# Redesigning a minibinder against a Gemmatimonadota outer membrane protein

Our target is an outer membrane protein from Gemmatimonadota, or possibly one domain of it.

Target sequence: MKRILSFAFAGALALAATAAPAQAQLKMGYINSQRVLAETPAFAGVRTTLEREFATQRAEIDSLEARLGRADQALRGEAGLTDAVRQQRQQALQQQFAAYQQRAQQIQQQVQSREQELVRPVMERIRGVLEEVRAAGGFSFIMDPPEGVIVAVDPALDVTDQVVRRLGGTPAPAGAAAPAPAGPRRP

Starting binder: YIKLLIKMARLQRKVERKIEFSGDDDDDDELVEAYDTLKQYLQQGFDVDEDDMKSLIEKVEKILD

Modelled complex:
Amino acid sequence: MKRILSFAFAGALALAATAAPAQAQLKMGYINSQRVLAETPAFAGVRTTLEREFATQRAEIDSLEARLGRADQALRGEAGLTDAVRQQRQQALQQQFAAYQQRAQQIQQQVQSREQELVRPVMERIRGVLEEVRAAGGFSFIMDPPEGVIVAVDPALDVTDQVVRRLGGTPAPAGAAAPAPAGPRRP
Amino acid sequence: YIKLLIKMARLQRKVERKIEFSGDDDDDDELVEAYDTLKQYLQQGFDVDEDDMKSLIEKVEKILD
Repeated sequence: MKRILSFAFAGALALAATAAPAQAQLKMGYINSQRVLAETPAFAGVRTTLEREFATQRAEIDSLEARLGRADQALRGEAGLTDAVRQQRQQALQQQFAAYQQRAQQIQQQVQSREQELVRPVMERIRGVLEEVRAAGGFSFIMDPPEGVIVAVDPALDVTDQVVRRLGGTPAPAGAAAPAPAGPRRP
Repeated sequence: YIKLLIKMARLQRKVERKIEFSGDDDDDDELVEAYDTLKQYLQQGFDVDEDDMKSLIEKVEKILD
């Protein structure tokens, strides 16, 4: 009576070849920051706040522009002015325009400074949401490519809708044009 | 005439704002040139030819599109 004991240890090594590293492929996420800007309610709130806070300054600038227009029209329509009087009034108008420009630039700087204060906490929240989405989706990084750089992309890698939803927005269809930020810009 | 100057002043402020938030070097060069040209014309004040102002306004409006 004999019993042959053969142990095949070679079979156990085949399982090691199936252990792919969790990081064998980079997973790239894409975001459309223009859509996030347009579709996130907090940015509309920033614009509304800026419009309210600077309404008096906007009215001041509108009044200065109207006054300049009336003064220019009056000067061009006035008959019987001597050359010296016309030149003096033209110089006064030029000084009024320079003062208007200086005031408008000052107000724009104040608006830009205030906008940065209002936007900072929104951007901090967006950064936190982006990290959450990156981690939950297993992305190695999330790109914000310039418009036109990417001509075709797997929609599953586009995280814009997820980010907008987490920020309390309602995503628009992909490829919708985002409006330019209008709040702090003065014509 | 003053309406054109006011419009150029408004455009200068729009261009400045767009430069601050663009961040892209290629578009920034064209915007910076537009800003500098608007600034130059506005510093000349009432000595700028009306047709030159209209041309610049049209050019800048195209860049802002």

Every structure and every effect on binding that we discuss is a model's prediction, not a measurement.

## Step 1: I6L/E16P/R17M

We begin in the binder's first helix. Ile6 rests against the target's Glu65 and Leu68, Glu16 grazes Gln105, Gln108 and Gln112, and Arg17 forms a salt bridge with Glu115. With these three mutated, the modelled interface deteriorates sharply, and the binder finds no reliable placement. Proline disrupts helices and methionine cannot form the salt bridge, but we cannot separate either effect from the change at position 6.

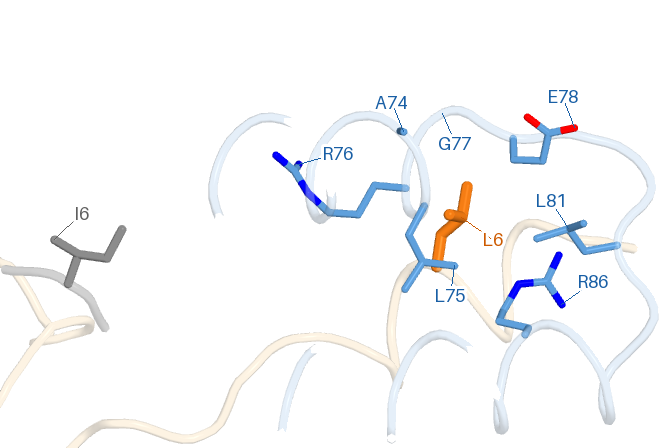
I6L, overlaid on the earlier pose, with target residues including Leu75, Arg76 and Leu81; the old side chain is gray, the new one orange and the target's residues blue. In every panel, a dashed line is a polar contact in that particular model; the discussion ignores those that don't recur across predictions.

## Step 2: L5Y/E20F

The binder's Leu5 lies against target Phe97, while Glu20, farther along the helix, hydrogen-bonds to Gln112. The double mutant comes out ahead in the prediction and becomes the current lead. Tyr5 keeps the Phe97 contact, Phe20 brushes Gln112 and Gln116, and the binder's Tyr1 now meets Arg76. Pairing an aromatic ring with Phe97 may help, though neither mutation is tested alone.

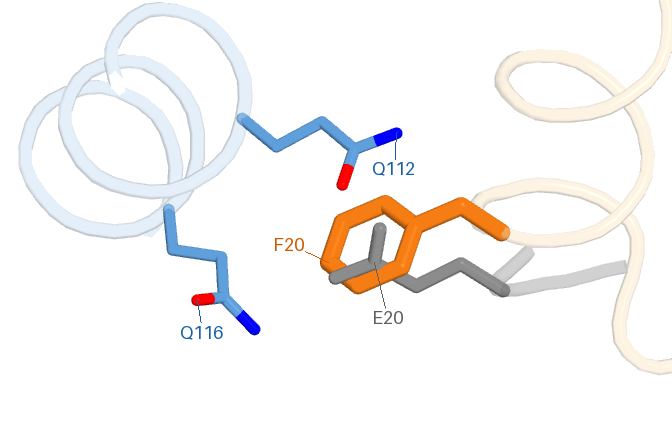
E20F with target Gln112 and Gln116.

## Step 3: Y1F/I2V/E16Q

In the current lead, Tyr1 leans on target Arg76, Ile2 sits against Leu68 and Asp72, and Glu16 skims Gln108. This variant scores far below the lead in the model. Phe1 and Val2 keep those partners, Val2 adds a backbone hydrogen bond to Asp72, and Gln16 bonds to Gln108, while binder Arg13 loses its backbone bond there. Such modest changes do not explain so large a drop.

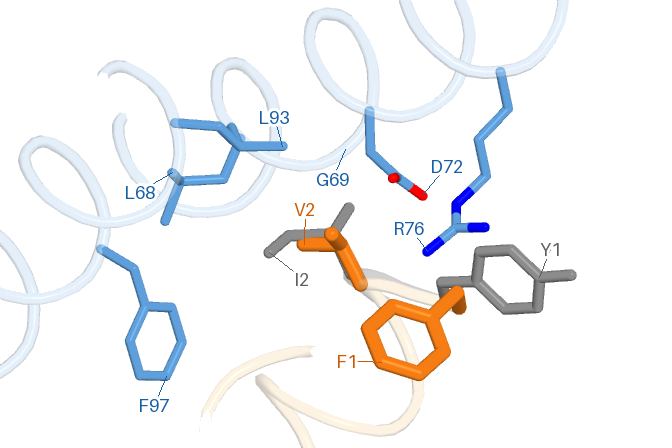
I2V and Y1F with target Leu68, Asp72, Arg76 and Phe97.

## Step 4: I6M/R10L/F21I

Two of these binder residues share target Glu65: Ile6 presses against it and Leu68, and Arg10 pairs with its charge. Phe21 only grazes Glu115. The mutant is much less likely to bind, by the model, which cannot settle on a pose. One plausible cause is that leucine leaves Glu65 without one of its positive partners.

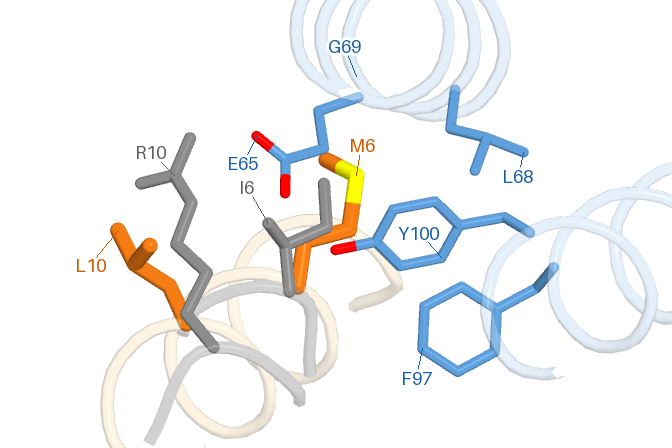
I6M and R10L with target Glu65, Leu68 and Tyr100.

## Step 5: A9E/R17D

The binder's small Ala9 lightly touches target Phe97, Tyr100 and Gln101, and Arg17 is paired with Glu115. Making both acidic is predicted to weaken binding greatly. No dependable pose emerges. Glu9 would bring a charge into a largely aromatic patch, and Asp17 could repel Glu115, so either may be responsible.

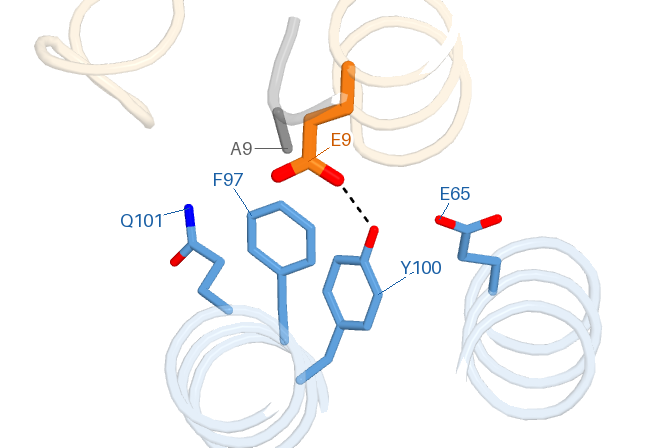
A9E with target Phe97, Tyr100 and Gln101.

## Step 6: I6L/R13T

Alongside the binder's Ile6, with its Glu65 and Leu68 contacts, we mutate Arg13. This arginine forms a salt bridge with target Glu65, hydrogen-bonds to Tyr100, lies against Ala104 and Gln108, and makes a backbone hydrogen bond with Gln108. The pair falls far behind in the prediction, with no trustworthy pose. Threonine may be too short to cover this surface, but I6L has now appeared in two large losses.

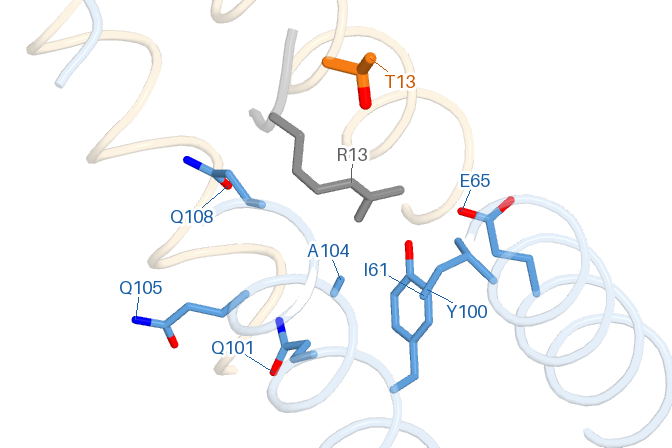
R13T with target Glu65, Tyr100, Ala104 and Gln108.

## Step 7: I6M/F21K/F46N

The binder's Phe46, in a loop, nestles against target Leu93, Gln94 and Phe97. It changes together with Ile6, beside Glu65 and Leu68, and Phe21, at the edge of Glu115. The modelled interface deteriorates badly, and the binder adopts a different pose. Met6 reaches Tyr100 as well as the old partners, Lys21 grazes Ala182, and Asn46 only brushes Phe97 and Gln101. Losing the ring at position 46 may remove a hydrophobic anchor.

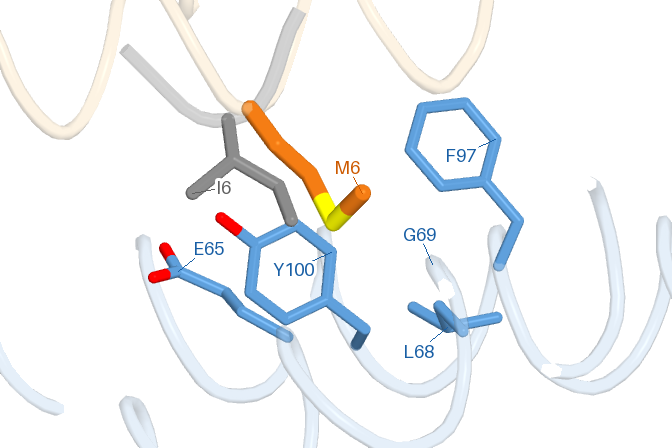
I6M with target Glu65, Leu68 and Tyr100.

## Step 8: D26R/D27N

Asp26 and Asp27, in the binder's second helix, have no lasting contact with the target. Mutating them leaves the prediction essentially level, and we keep the current lead. The new side chains find no steady partners either, which probably explains why the change of charge matters so little.

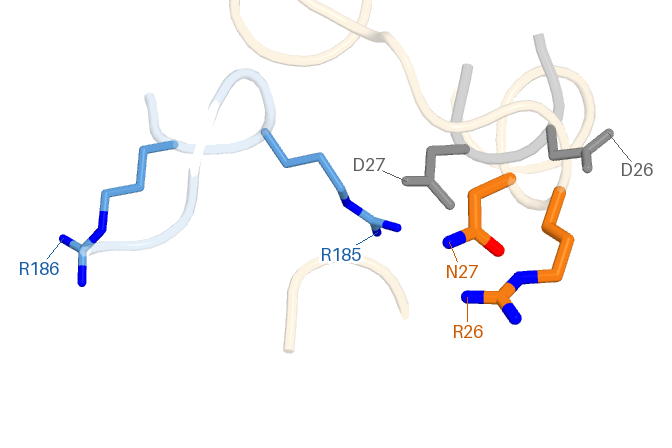
D26R and D27N with target Arg185 and Arg186.

## Step 9: R13F/L42I

We return to binder Arg13, which spans target Glu65, Tyr100, Ala104 and Gln108, and add Leu42, which touches Phe97 from the second helix. In the model, this combination scores well below the lead, by a wide margin. Phe13 covers Ala104, Gln105 and Gln108 and keeps the backbone bond, but gives up the links to Glu65 and Tyr100. Ile42 still meets Phe97. The ring may be too bulky, or isoleucine may fit less well; the contacts do not decide it.

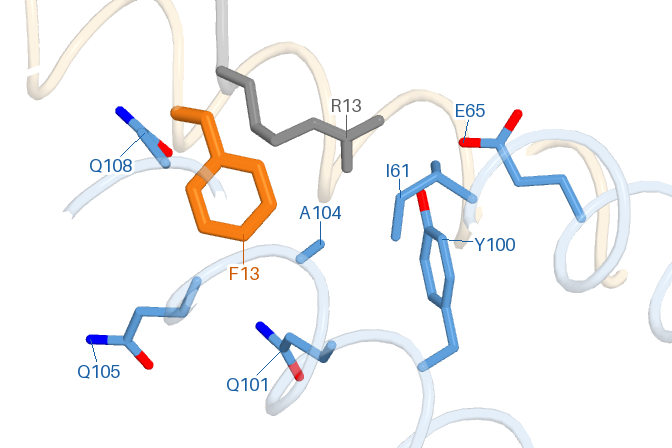
R13F with target Glu65, Ala104, Gln105 and Gln108.

## Step 10: A9V/R13L/R17N

Here binder Ala9, loosely touching target Phe97, Tyr100 and Gln101, changes along with Arg13 and Arg17, the salt-bridge partners of Glu65 and Glu115. The modelled interface improves, and we carry all three mutations forward.

The pose shifts. Val9 sits firmly against alanine's former neighbours, and Leu13 covers Ala104, Gln105 and Gln108 while retaining the backbone bond. Asn17 and Glu16 hydrogen-bond to Gln112, which Phe21 now also contacts. Closer packing and new hydrogen bonds seem to outweigh the lost salt bridges, so losing an arginine is not enough to explain the earlier drops.

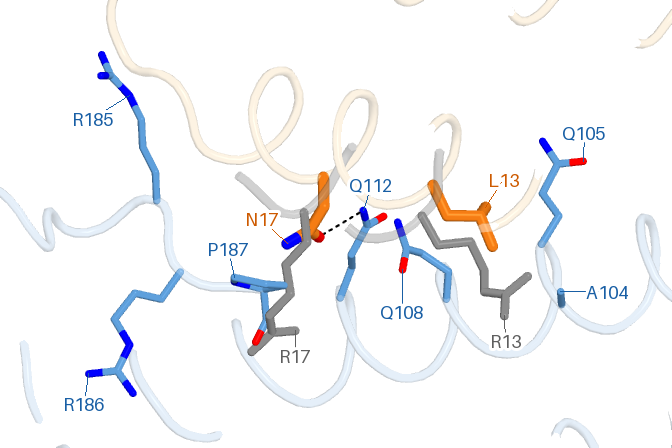
R13L and R17N with target Ala104, Gln105, Gln108 and Gln112.

## Step 11: I2M/F21H/G23S

The binder's Ile2 contacts target Leu68 and Asp72, with a backbone hydrogen bond to the latter. Phe21 rests on Gln112 and Glu115, and Gly23, in a loop, has no stable partner. Together, the mutations are predicted to strengthen binding, giving us a new lead.

Met2 keeps those contacts and extends to Leu93 and Phe97, although Ile6 lets go of Leu68. His21 hydrogen-bonds to Glu115, and Ser23 skims Arg185. Methionine's reach and histidine's polar ring could both contribute.

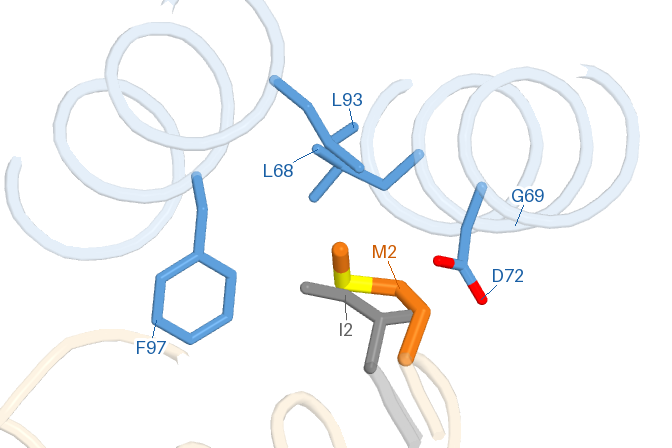
I2M with target Leu68, Asp72, Leu93 and Phe97.

## Step 12: Q12K/S22T/F46M

Binder Gln12 just reaches target Gln101 and Gln105, Ser22 grazes Arg185, and Phe46 lies against Leu93, Gln94 and Phe97. This variant is far less likely to bind, by the model, and its placement is uncertain. It is tempting to blame the lost aromatic ring, but three things have changed.

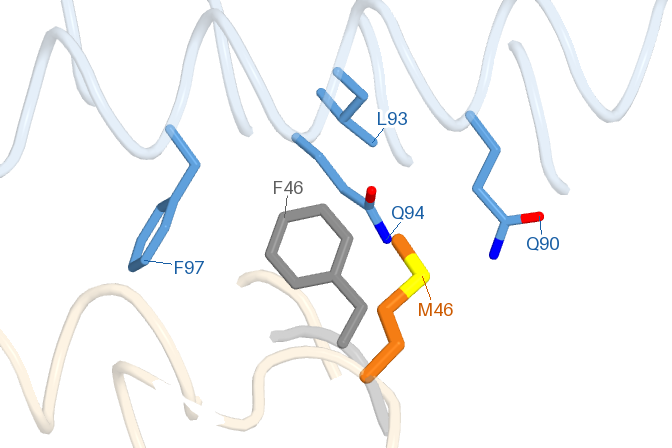
F46M, overlaid on the earlier pose, with target Leu93, Gln94 and Phe97.

## Step 13: Q12K/S22T

Now Phe46 stays, and only the binder's two light contacts change: Gln12 near target Gln101 and Gln105, and Ser22 near Arg185. Again the prediction puts the variant far behind, without a convincing pose. This pair is therefore sufficient for a large loss, and the previous step cannot be pinned on F46M. Their faint contacts do not tell us why.

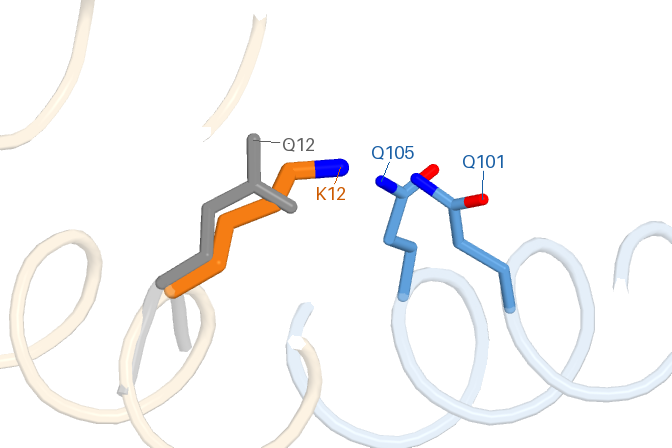
Q12K, overlaid on the earlier pose, with target Gln101 and Gln105.

## Step 14: Y5F/D27F/L64Y

In the current lead, Tyr5 contacts target Phe97, Asp27 now forms a salt bridge with Arg185, and Leu64, in the third helix, makes no steady contact. The modelled interface deteriorates severely. Phe5 still meets Phe97, but Phe27 and Tyr64 find no partners, and Glu16 loses its bonds to Gln108 and Gln112. The missing polar links may be the cost. Asp27 had no such bridge when it tolerated mutation in step 8.

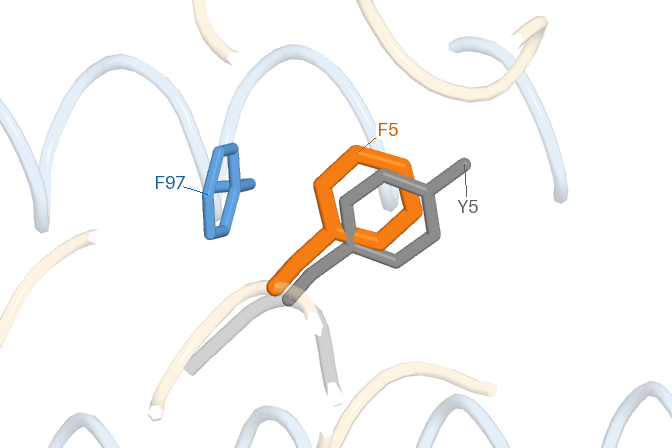
Y5F with target Phe97.

## Step 15: I6Y/L31E

Binder Ile6 now sits against target Glu65 and Tyr100, while Leu31, in the second helix, has no regular partner on the target. These mutations are predicted to weaken binding substantially, leaving no clear pose. Tyrosine may crowd the site, or glutamate may disturb the binder's own fold.

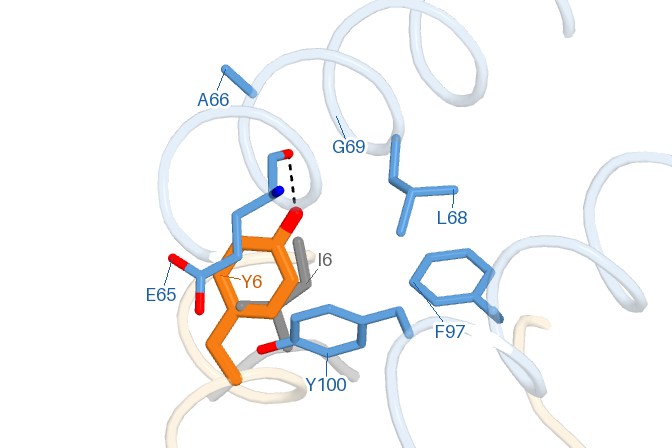
I6Y with target Glu65, Leu68 and Tyr100.

## Step 16: I6N/S22D/D24W

Ile6, against target Glu65 and Tyr100, changes with two binder loop residues: Ser22, which brushes Arg185, and Asp24, which has no steady contact. The result scores far below the lead, and the model cannot place it reliably. Asparagine may offer Tyr100 too little hydrophobic surface, though the loop mutations could also matter.

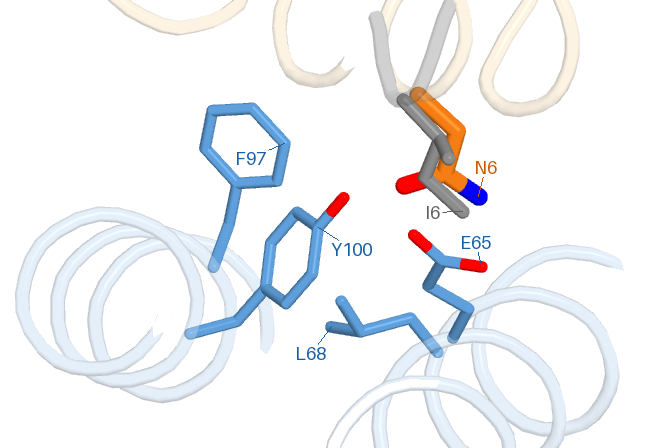
I6N, overlaid on the earlier pose, with target Glu65, Leu68 and Tyr100.

## Step 17: I6Q/F20Y

We pair Ile6, still beside target Glu65 and Tyr100, with binder Phe20, which now rests on Gln112 and Gln116. The variant comes out far behind in the prediction and lacks a settled pose. Every replacement of Ile6 so far accompanies a large loss, suggesting that its branched shape matters, although it has never changed alone.

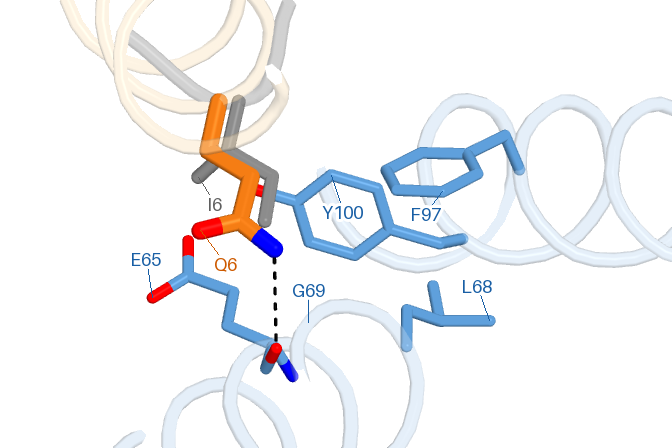
I6Q with target Glu65, Leu68 and Tyr100.

## Step 18: Y1N/K18R/F20N

The binder's Tyr1 leans on target Arg76, Lys18 has no lasting contact, and Phe20 covers Gln112 and Gln116. Predicted binding is about unchanged, so the current lead stands. Asn1 grazes Asp72 and Arg76, Arg18 stays unpartnered, and Asn20 hydrogen-bonds to Gln112. Glu16 and Asn17 lose their bonds to Gln112, and His21 packs less closely against Glu115. This glutamine-rich end appears to accept alternative arrangements.

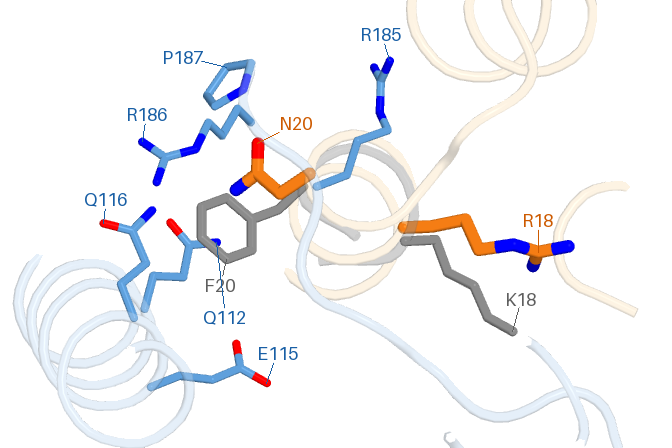
F20N and K18R with target Gln112, Glu115 and Gln116.

## What this target wants from a binder

The best design is the lead from step 11, carrying I2M/L5Y/A9V/R13L/R17N/E20F/F21H/G23S. It scores far above the starting binder in the prediction, with a confidently modelled interface.

Final binder: YMKLYIKMVRLQLKVENKIFHSSDDDDDDELVEAYDTLKQYLQQGFDVDEDDMKSLIEKVEKILD

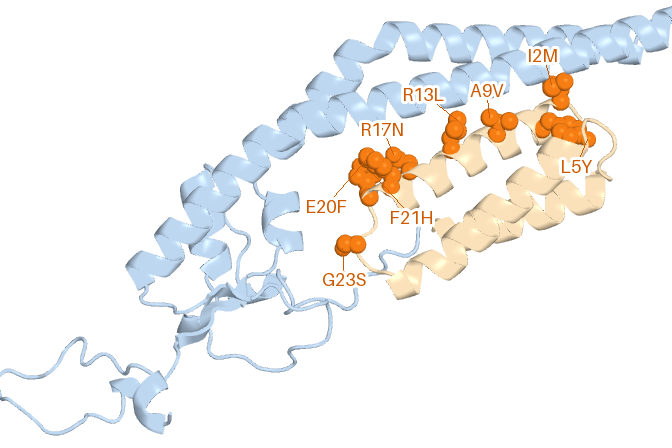
The final complex, with the target pale blue, the binder pale orange and the side chains that differ from the start as orange spheres.

The predictions favor a hydrophobic cluster around target Phe97, built from the binder's long Met2, aromatic Tyr5 and Phe46, and aliphatic Val9 and Leu42. Beside it, they favor keeping Ile6 against Glu65 and Tyr100, a positive Arg10 for Glu65, and a medium-sized hydrophobic Leu13 over Ala104.

Farther along, they favor hydrogen-bonding side chains: binder Glu16 and Asn17 for the target's glutamines, His21 for Glu115, and an acidic Asp27 for Arg185. Positions 1 and 20 can take either a ring or asparagine.

The model's outcomes argue against replacing Ile6, putting proline in the first helix, introducing acids at positions 9 and 17, making position 46 small and polar, or combining Q12K with S22T. Because the mutations always come in groups, these remain inferences about individual residues.